The target was a carrier domain-containing protein from Actinomycetes, possibly a single domain of it: MTAAMSRDTAETTVRTALRGFAPESYLRAVSEDDSLRATLELDSIDYLTFIERLSAARGARIEEDDYPRLATIRSCVDFLTER

The starting antibody Fv, numbered sequentially along each chain, was: VH: EVQLVQSGAEVKKPGASVKVSCKASGYSFTTSNFHWVRQAPGQGLEWIGYIDLILGLPTYARKFQGRVTMTADTSTSTVYMELSSLRSEDTAVYYCAREPEERPGVIAYWGQGTLVTVSS VL: DVQVTQSPSSLSASVGDRVTITCRSSQSYPKPKFKNTASWYLHKPGKAPQLLIYETSKLASGVPDRFSGSGSGTDFTLTISSLQPEDFATYYCQQELMDLYTFGQGTKVEIK

In silico complex, binder last:
């Protein structure tokens, strides 16, 4: 089957999926271990929009049980590069 | 070293469409975001929009919403901007530009420009 | 719609002069932790625009340090400390707000 996304591609995907929620200068400064919801003050709709963007890039739906794993850039990258 | 090479000048009649191409070389294409910016004679720079190649999602300036379509062809490392329902005020030099991978949101690398002339 | 206004629209200067151009955004981010920034471009006829400054004050690669940027809130400044012959051009500020990009109307710097 298709090879897993590389970590570099995954990080770019995660950061691109955050565009529009904050100024680009602020987004560039987000540490990979920062809480995305707290740091960017995402409401529930914003967070679901982010999840939908990751689902589209990944080519597969992200299940609600996996949402807690998508709290930081690092954990999103880990999730996207799994398998 | 990244280079952006655009298609040649175009002459169009009002009401027609134009599709300008921008070929990227010397770089991974699929992780880039590409902007289109134009300059009409005697005017300043005007942002048209950008396309995100990772998500495949364009974002357009409100002024151009409904008339512009941005697409990409990964097999040829080329992005396109199509502008429809052309008017004389669409006469301009159209630039493609790219964000550096390490500096998203920064419009740093520019093509040479494509003159589009719309005249009766 | 965000409006980005530069001042002055044009100026005449001599080699060696200190030049200051200002840029104002009509809007800012509503959340206090999010701050507007500006980028600055140099544009000469027949050439592509060249990035000078990004994130208000950071020099782009290869840009001489006679160029500097500053600002906060909605007001931003490009300064050229000692104008050189190659600096006669039109300068644009550009701002990004909520993933939309807006250029100012430009400032033409002409030889006196």
């Amino acid at each position: 089957m298709t090879a897993a996304m590389s970590r570099d591609t995954a990080e770019t995907t995660v950061r691109t999926a955050l565009r529009g929620f904050a100024p680009e200068s602020y987004l560039r400064a987000v540490s990979e271990d920062d809480s995305l919801r707290a740091t960017l003050e995402l409401d529930s709709i914003d967070y679901l929009t982010f999840i939908e963007r990751l689902s589209a890039a990944r080519g597969a739906r992200i299940e609600e049980d996996d949402y807690p794993r998508l709290a930081t850039i690092r954990s999103c990258v880990d999730f996207l590069t799994e398998r | 070293e990244v280079q952006l090479v655009q298609s040649g000048a175009e002459v169009k009649k009002p009401g027609a469409s134009v599709k300008v191409s921008c070929k990227a070389s010397g770089y991974s294409f699929t992780t880039s975001n590409f902007h289109w910016v134009r300059q009409a004679p005697g005017q300043g720079l005007e942002w048209i929009g950008y396309i995100d190649l990772i998500l495949g999602l364009p974002t357009y300036a409100r002024k151009f919403q409904g008339r512009v379509t941005m697409t990409a062809d990964t097999s040829t490392s080329t992005v396109y901007m199509e502008l429809s329902s052309l008017r004389s005020e669409d006469t301009a030099v159209y630039y493609c530009a790219r964000e550096p991978e390490e500096r998203p949101g920064v419009i740093a690398y520019w093509g040479q420009g494509t003159l589009v002339t719309v005249s009766s | 719609d965000v409006q980005v206004t530069q001042s002055p629209s044009s100026l005449s200067a001599s080699v060696g002069d200190r030049v200051t151009i200002t840029c104002r955004s009509s809007q800012s981010y509503p959340k206090p932790k999010f701050k507007n920034t500006a980028s600055w471009y140099l544009h000469k006829p027949g050439k592509a625009p060249q990035l000078l400054i990004y994130e208000t004050s950071k020099l782009a690669s290869g840009v001489p340090d006679r160029f500097s940027g500053s600002g906060s809130g909605t007001d931003f400044t490009l300064t050229i400390s000692s104008l050189q012959p190659e600096d006669f051009a039109t300068y644009y500020c550009q701002q990004e707000l909520m993933d939309l990009y807006t250029f100012g109307q430009g400032t033409k710097v002409e030889i006196k």

Every structure and outcome described here was computed, and none rests on a binding measurement.

The first candidate had serine in place of light-chain Leu100, which made no lasting contact with the target. Predicted binding was essentially unchanged, and the starting sequence remained the working design. Serine was equally uninvolved, suggesting that the interface did not need a hydrophobic side chain here.

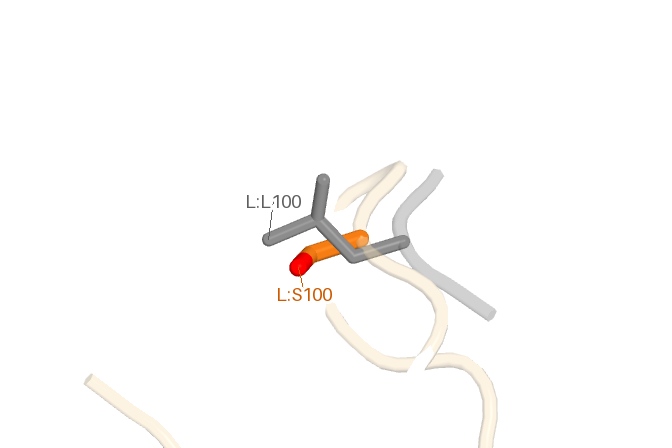
Serine (orange) in place of light-chain Leu100 (gray), with no target residue (blue in other close-ups) near enough to draw. These views use one predicted model apiece and draw its polar contacts as dashes; the text follows the consensus of the predictions, so the two can differ.

Leucine was next put in place of heavy-chain Arg103, a CDR-H3 residue that grazed target Arg28. This candidate was a far better predicted binder and became the working design. Leucine also only grazed Arg28, while light-chain Lys33 lost its packing against target Tyr26. With no contact gained, the likely benefit was relief of repulsion between two positively charged arginines.

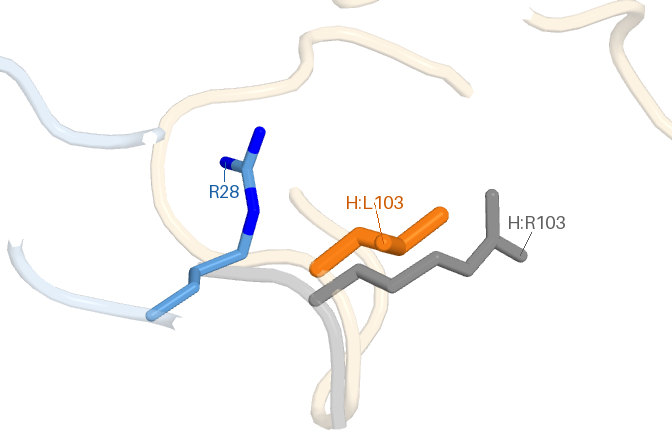
Leucine in place of heavy-chain Arg103, beside target Arg28.

Tyrosine in place of light-chain Leu97 altered a CDR-L3 position with no persistent target contact. The candidate outperformed the working design in silico, and the edit was carried forward. Tyrosine made no steady contact either, but light-chain Lys33 regained target Tyr26 and light-chain Glu96 settled against target Glu24. The ring may have acted indirectly, by adjusting the neighbouring loops.

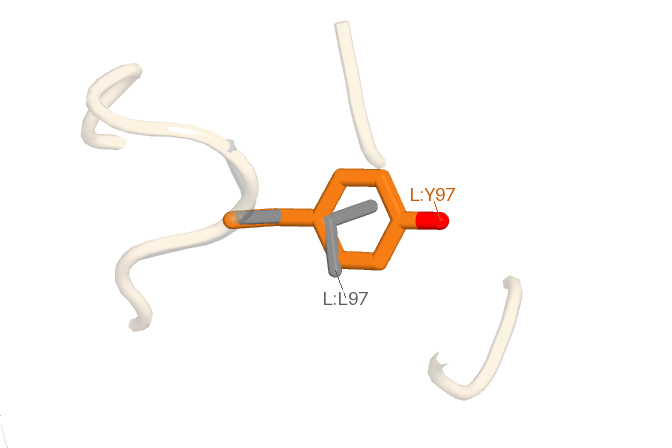
Tyrosine in place of light-chain Leu97, with no target residue close enough to show.

Another candidate carried tyrosine in place of light-chain Asp99, which lay against target Arg19 and Gly20 and formed a salt bridge with the arginine, despite the like charge of target Glu24 nearby. It ranked far worse and was dropped. Tyrosine kept only the Gly20 contact, and heavy-chain Asp52 parted from target Thr16. The salt bridge apparently outweighed any repulsion from Glu24.

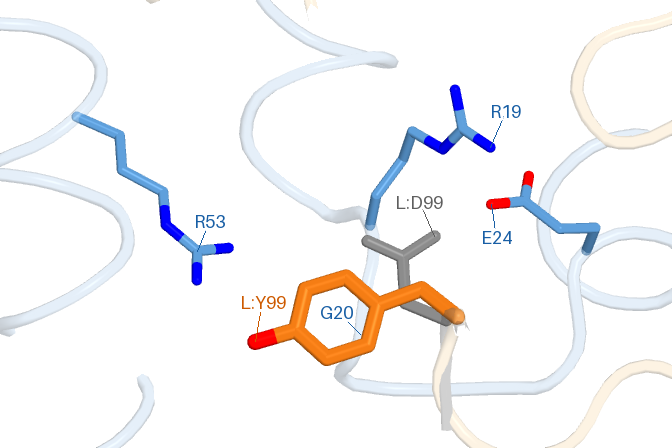
Tyrosine in place of light-chain Asp99, with target Arg19, Gly20, Glu24 and Arg53.

In CDR-H2, alanine was tried in place of heavy-chain Tyr50, which rested on target Arg19 and hydrogen-bonded to it. The ranking hardly moved, and tyrosine was retained. Alanine had no stable contact, and light-chain Asp99 left target Gly20. New packing of heavy-chain Thr31 and Leu55 against target Thr12 and Ala17, respectively, may have compensated.

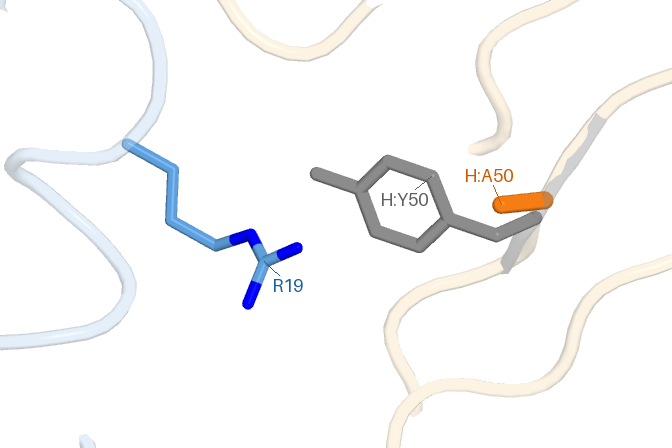
Alanine in place of heavy-chain Tyr50, with target Arg19.

Phenylalanine in place of heavy-chain Leu55 enlarged a side chain that met the target's helices at Thr16, Arg53 and Ala57. The candidate was a comparable predicted binder and was not adopted. The ring kept those contacts and added target Thr13 and Ala17, while heavy-chain Ile54 reached Thr16. Leucine probably already supplied most of the useful hydrophobic packing.

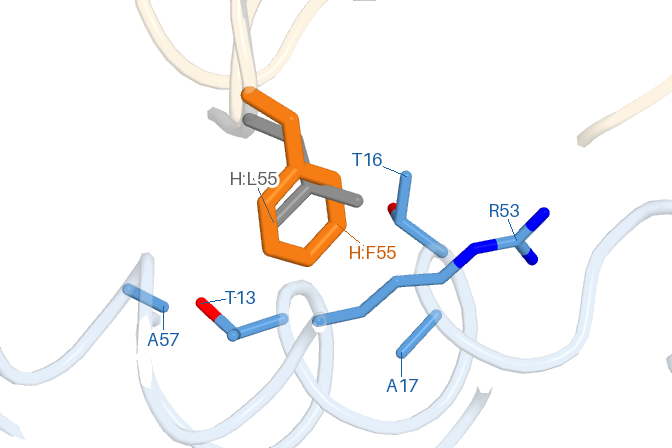
Phenylalanine in place of heavy-chain Leu55, among target Thr13, Thr16, Ala17, Arg53 and Ala57.

Glycine was then placed at heavy-chain Val106, which made only glancing contact with target Arg28. The edit was predicted to destabilize the complex greatly and was rejected. Glycine had no lasting contact. Arg28 lost its backbone hydrogen bond with heavy-chain Pro104 and its salt bridge with light-chain Glu55, although it gained a backbone hydrogen bond with heavy-chain Glu101. Heavy-chain Leu55 also left target Arg53. Valine plausibly braced CDR-H3 in a shape that flexible glycine could not hold.

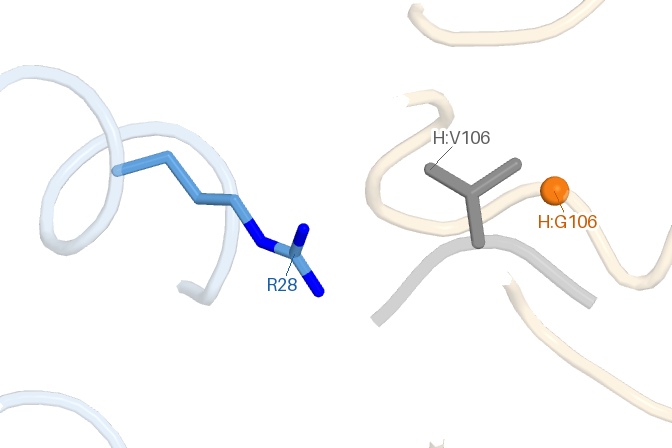
Glycine in place of heavy-chain Val106, with target Arg28.

The adjacent edit put histidine in place of heavy-chain Gly105, which brushed target Arg19, Glu24 and Arg28. This gave a far poorer predicted binder, so glycine stayed. Histidine pressed against Arg19 and Glu24, and light-chain Glu96 now lay near the like charge of Glu24. A bulky ring may have crowded this cluster of charges.

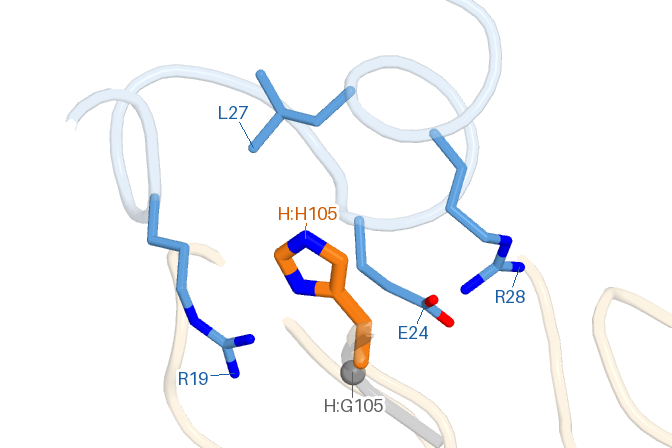
Histidine in place of heavy-chain Gly105, with target Arg19, Glu24, Leu27 and Arg28.

Glutamine in place of heavy-chain Glu99 neutralized a CDR-H3 residue that formed a salt bridge with target Arg19. The edit was predicted to impair binding and was set aside. Glutamine hydrogen-bonded to target Glu24 instead. Heavy-chain Pro104 shifted onto target Glu24 and Ser25, and target Arg28 lost its bonds to Pro104 and light-chain Glu55. Because glutamine and glutamate are similar in size, the missing charge was the likely cause.

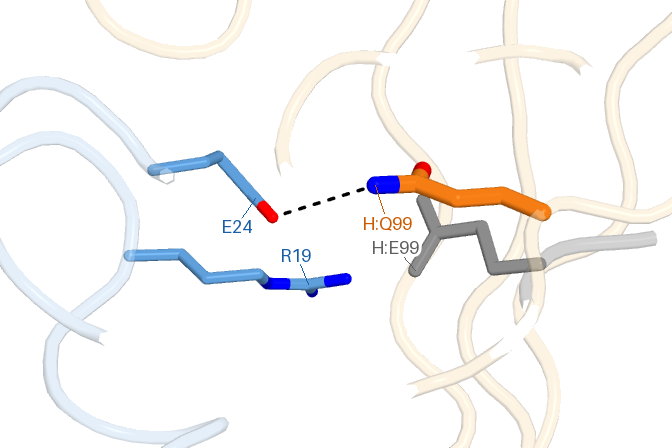
Glutamine in place of heavy-chain Glu99, with target Arg19 and Glu24.

Proline was introduced in place of heavy-chain Asp52, which sat against target Thr16. The candidate ranked better and became the working design. Proline preserved that contact and heavy-chain Ile54 joined it, although packing lapsed between heavy-chain Leu55 and target Ala57, and between light-chain Glu96 and target Glu24. An uncharged residue may have been easier to bury against threonine, or proline may have steadied CDR-H2.

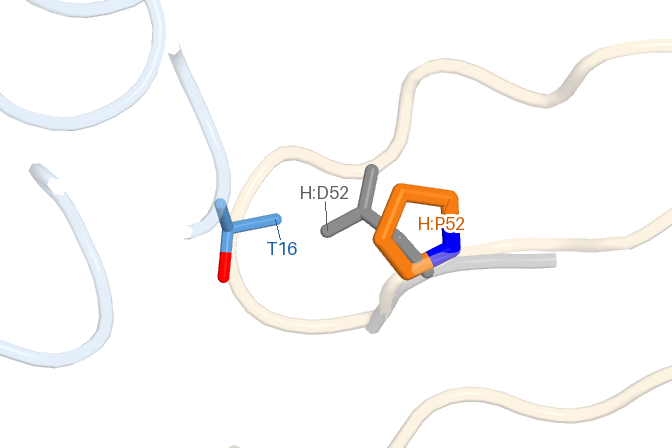
Proline in place of heavy-chain Asp52, beside target Thr16.

In CDR-L1, valine took the place of light-chain Tyr29, whose side chain lay on target Pro23. The two designs performed alike in silico, and tyrosine was kept. Valine scarcely reached Pro23, and light-chain Phe34 lost target Leu40. However, light-chain Met98 moved onto target Ala22 and Pro23, and light-chain Glu96 returned to target Glu24, perhaps offsetting the losses.

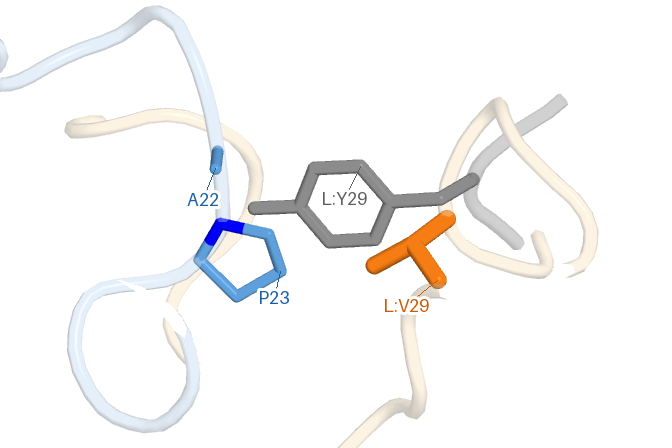
Valine in place of light-chain Tyr29, with target Ala22 and Pro23.

Isoleucine in place of heavy-chain Leu57 reshaped a CDR-H2 side chain that skimmed target Arg53 and Ala56. Predicted binding stayed level, leaving the working design as it was. Isoleucine touched only Ala56, and faintly, so its different branching probably mattered little.

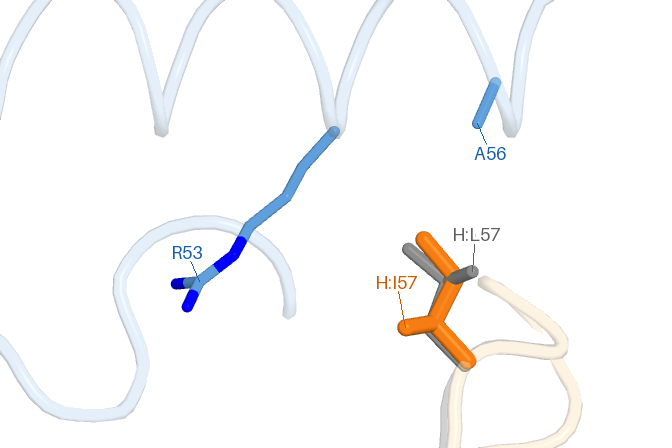
Isoleucine in place of heavy-chain Leu57, with target Arg53 and Ala56.

Methionine, longer and more flexible, was also tried in place of heavy-chain Leu57, at the fringe of target Arg53 and Ala56. It ranked about the same and was not retained. Methionine did pack against Arg53, but the contact seemed too peripheral to count.

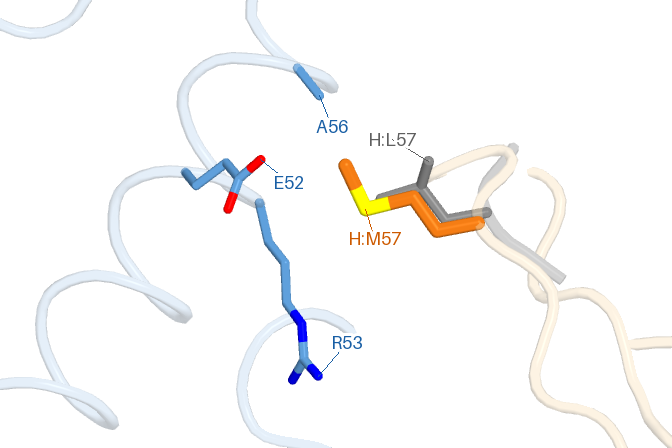
Methionine in place of heavy-chain Leu57, with target Glu52, Arg53 and Ala56.

The next candidate had glutamine in place of heavy-chain Pro52, which rested against target Thr16. It was neither a better nor a poorer predicted binder, and proline remained. Glutamine held the Thr16 contact, while heavy-chain Leu55 recovered target Ala57 and light-chain Glu96 recovered target Glu24. Since both neutral residues served, the earlier gain more likely came from removing aspartate than from proline's rigidity.

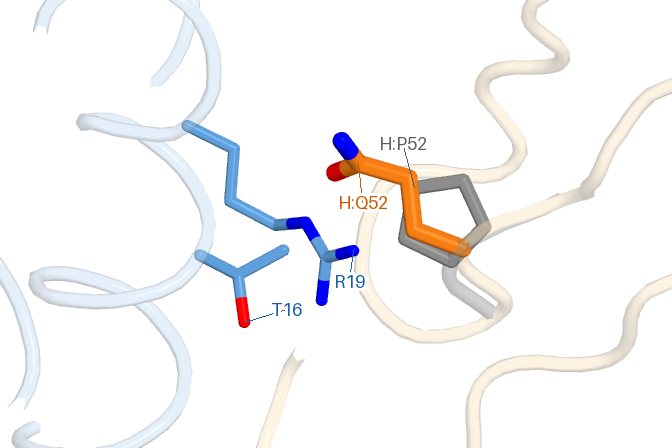
Glutamine in place of heavy-chain Pro52, with target Thr16 and Arg19.

In CDR-H1, arginine was put in place of heavy-chain Asn33, which lightly touched target Thr16 and Arg19. The candidate underperformed severely in silico and was discarded. Its complex could not be modelled reliably, so no contacts could be assigned. A long, positive side chain beside Arg19 might have caused both crowding and repulsion.

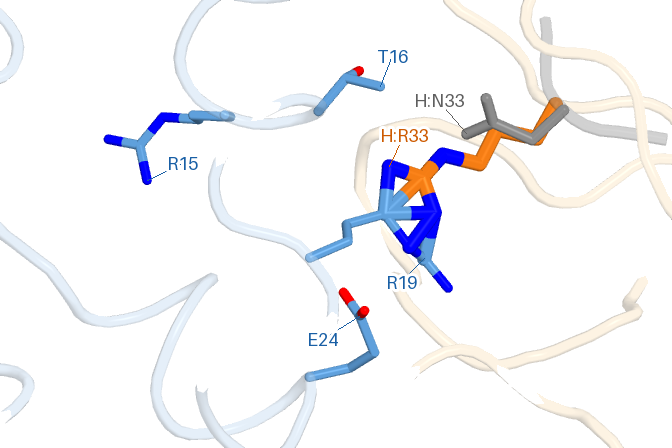
Arginine in place of heavy-chain Asn33, with target Arg15, Thr16, Arg19 and Glu24.

Phenylalanine in place of heavy-chain Leu57 brought an aromatic ring to the position bordering target Arg53 and Ala56. No appreciable change in binding was predicted, and leucine stayed. The ring lay against Ala56, but the similar showing of every hydrophobic residue tried here suggested a tolerant edge of the interface.

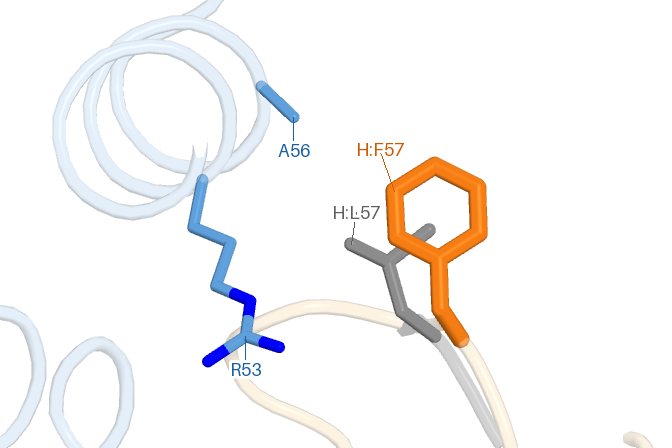
Phenylalanine in place of heavy-chain Leu57, with target Arg53 and Ala56.

Glutamine was tested in place of light-chain Glu55, a CDR-L2 residue that contacted target Ser25 and Arg28 and formed a salt bridge with the latter. The edit was predicted to impair binding severely and was not kept. Glutamine held no steady contact, and the backbone hydrogen bond between heavy-chain Pro104 and Arg28 also disappeared. The negative charge probably positioned Arg28 for both interactions.

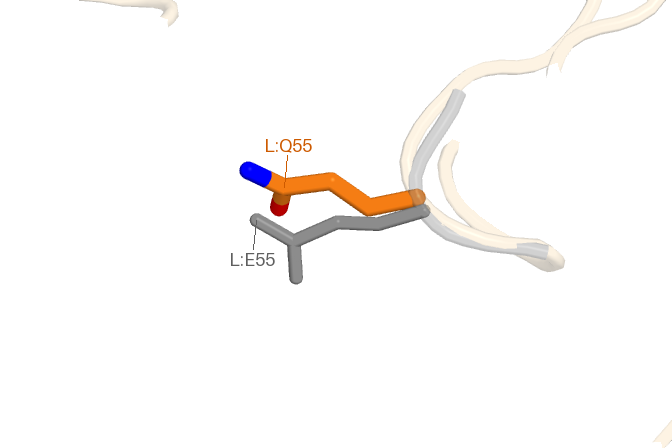
Glutamine in place of light-chain Glu55, with the previous binder overlaid on the new pose and no target residue near enough to draw.

The best design overall combined leucine in place of heavy-chain Arg103, tyrosine in place of light-chain Leu97 and proline in place of heavy-chain Asp52. It was a far better predicted binder than the starting Fv, and its interface was modelled with confidence.

Its sequence was: VH: EVQLVQSGAEVKKPGASVKVSCKASGYSFTTSNFHWVRQAPGQGLEWIGYIPLILGLPTYARKFQGRVTMTADTSTSTVYMELSSLRSEDTAVYYCAREPEELPGVIAYWGQGTLVTVSS VL: DVQVTQSPSSLSASVGDRVTITCRSSQSYPKPKFKNTASWYLHKPGKAPQLLIYETSKLASGVPDRFSGSGSGTDFTLTISSLQPEDFATYYCQQEYMDLYTFGQGTKVEIK

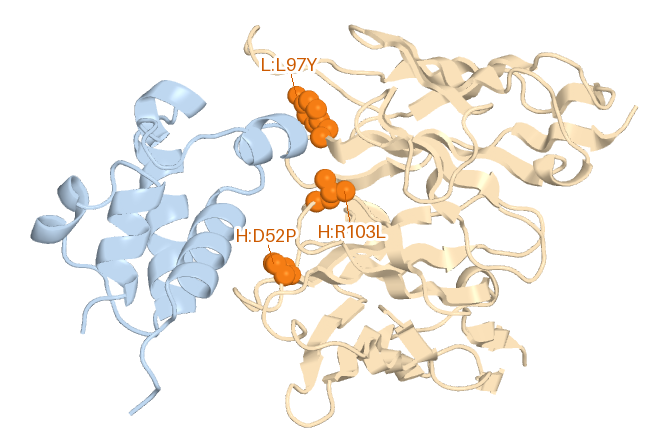
The final complex, with the target in pale blue, the binder in pale orange and the side chains that differ from the start as orange spheres.

Taken together, the predictions favored a binder that met target Arg19 and Arg28 with negative charge: heavy-chain Glu99 and light-chain Asp99 for the former, and light-chain Glu55 for the latter. Neutral replacements ranked worse at all three positions, whereas the hydrogen bond from heavy-chain Tyr50 was dispensable. In heavy-chain CDR-H3, they favored uncharged leucine at 103, compact glycine at 105 and valine at 106, around the Pro104 backbone that bonded to Arg28.

Against the target's helices, the predictions favored a neutral residue at heavy-chain 52, next to the hydrophobic Ile54 and Leu55. On the light chain, tyrosine was preferred at 97, apparently for indirect reasons. Light-chain Lys31 and Lys33 engaged the target around Glu41, and light-chain Phe34 covered target Ala22, Pro23, Tyr26 and Leu40, although these three binder residues were never varied. Extra bulk at heavy-chain 55 or 57 brought no predicted gain. The features to avoid, according to the predictions, were arginine close to target Arg19 or Arg28, loss of their acidic partners, and edits likely to crowd or loosen CDR-H3.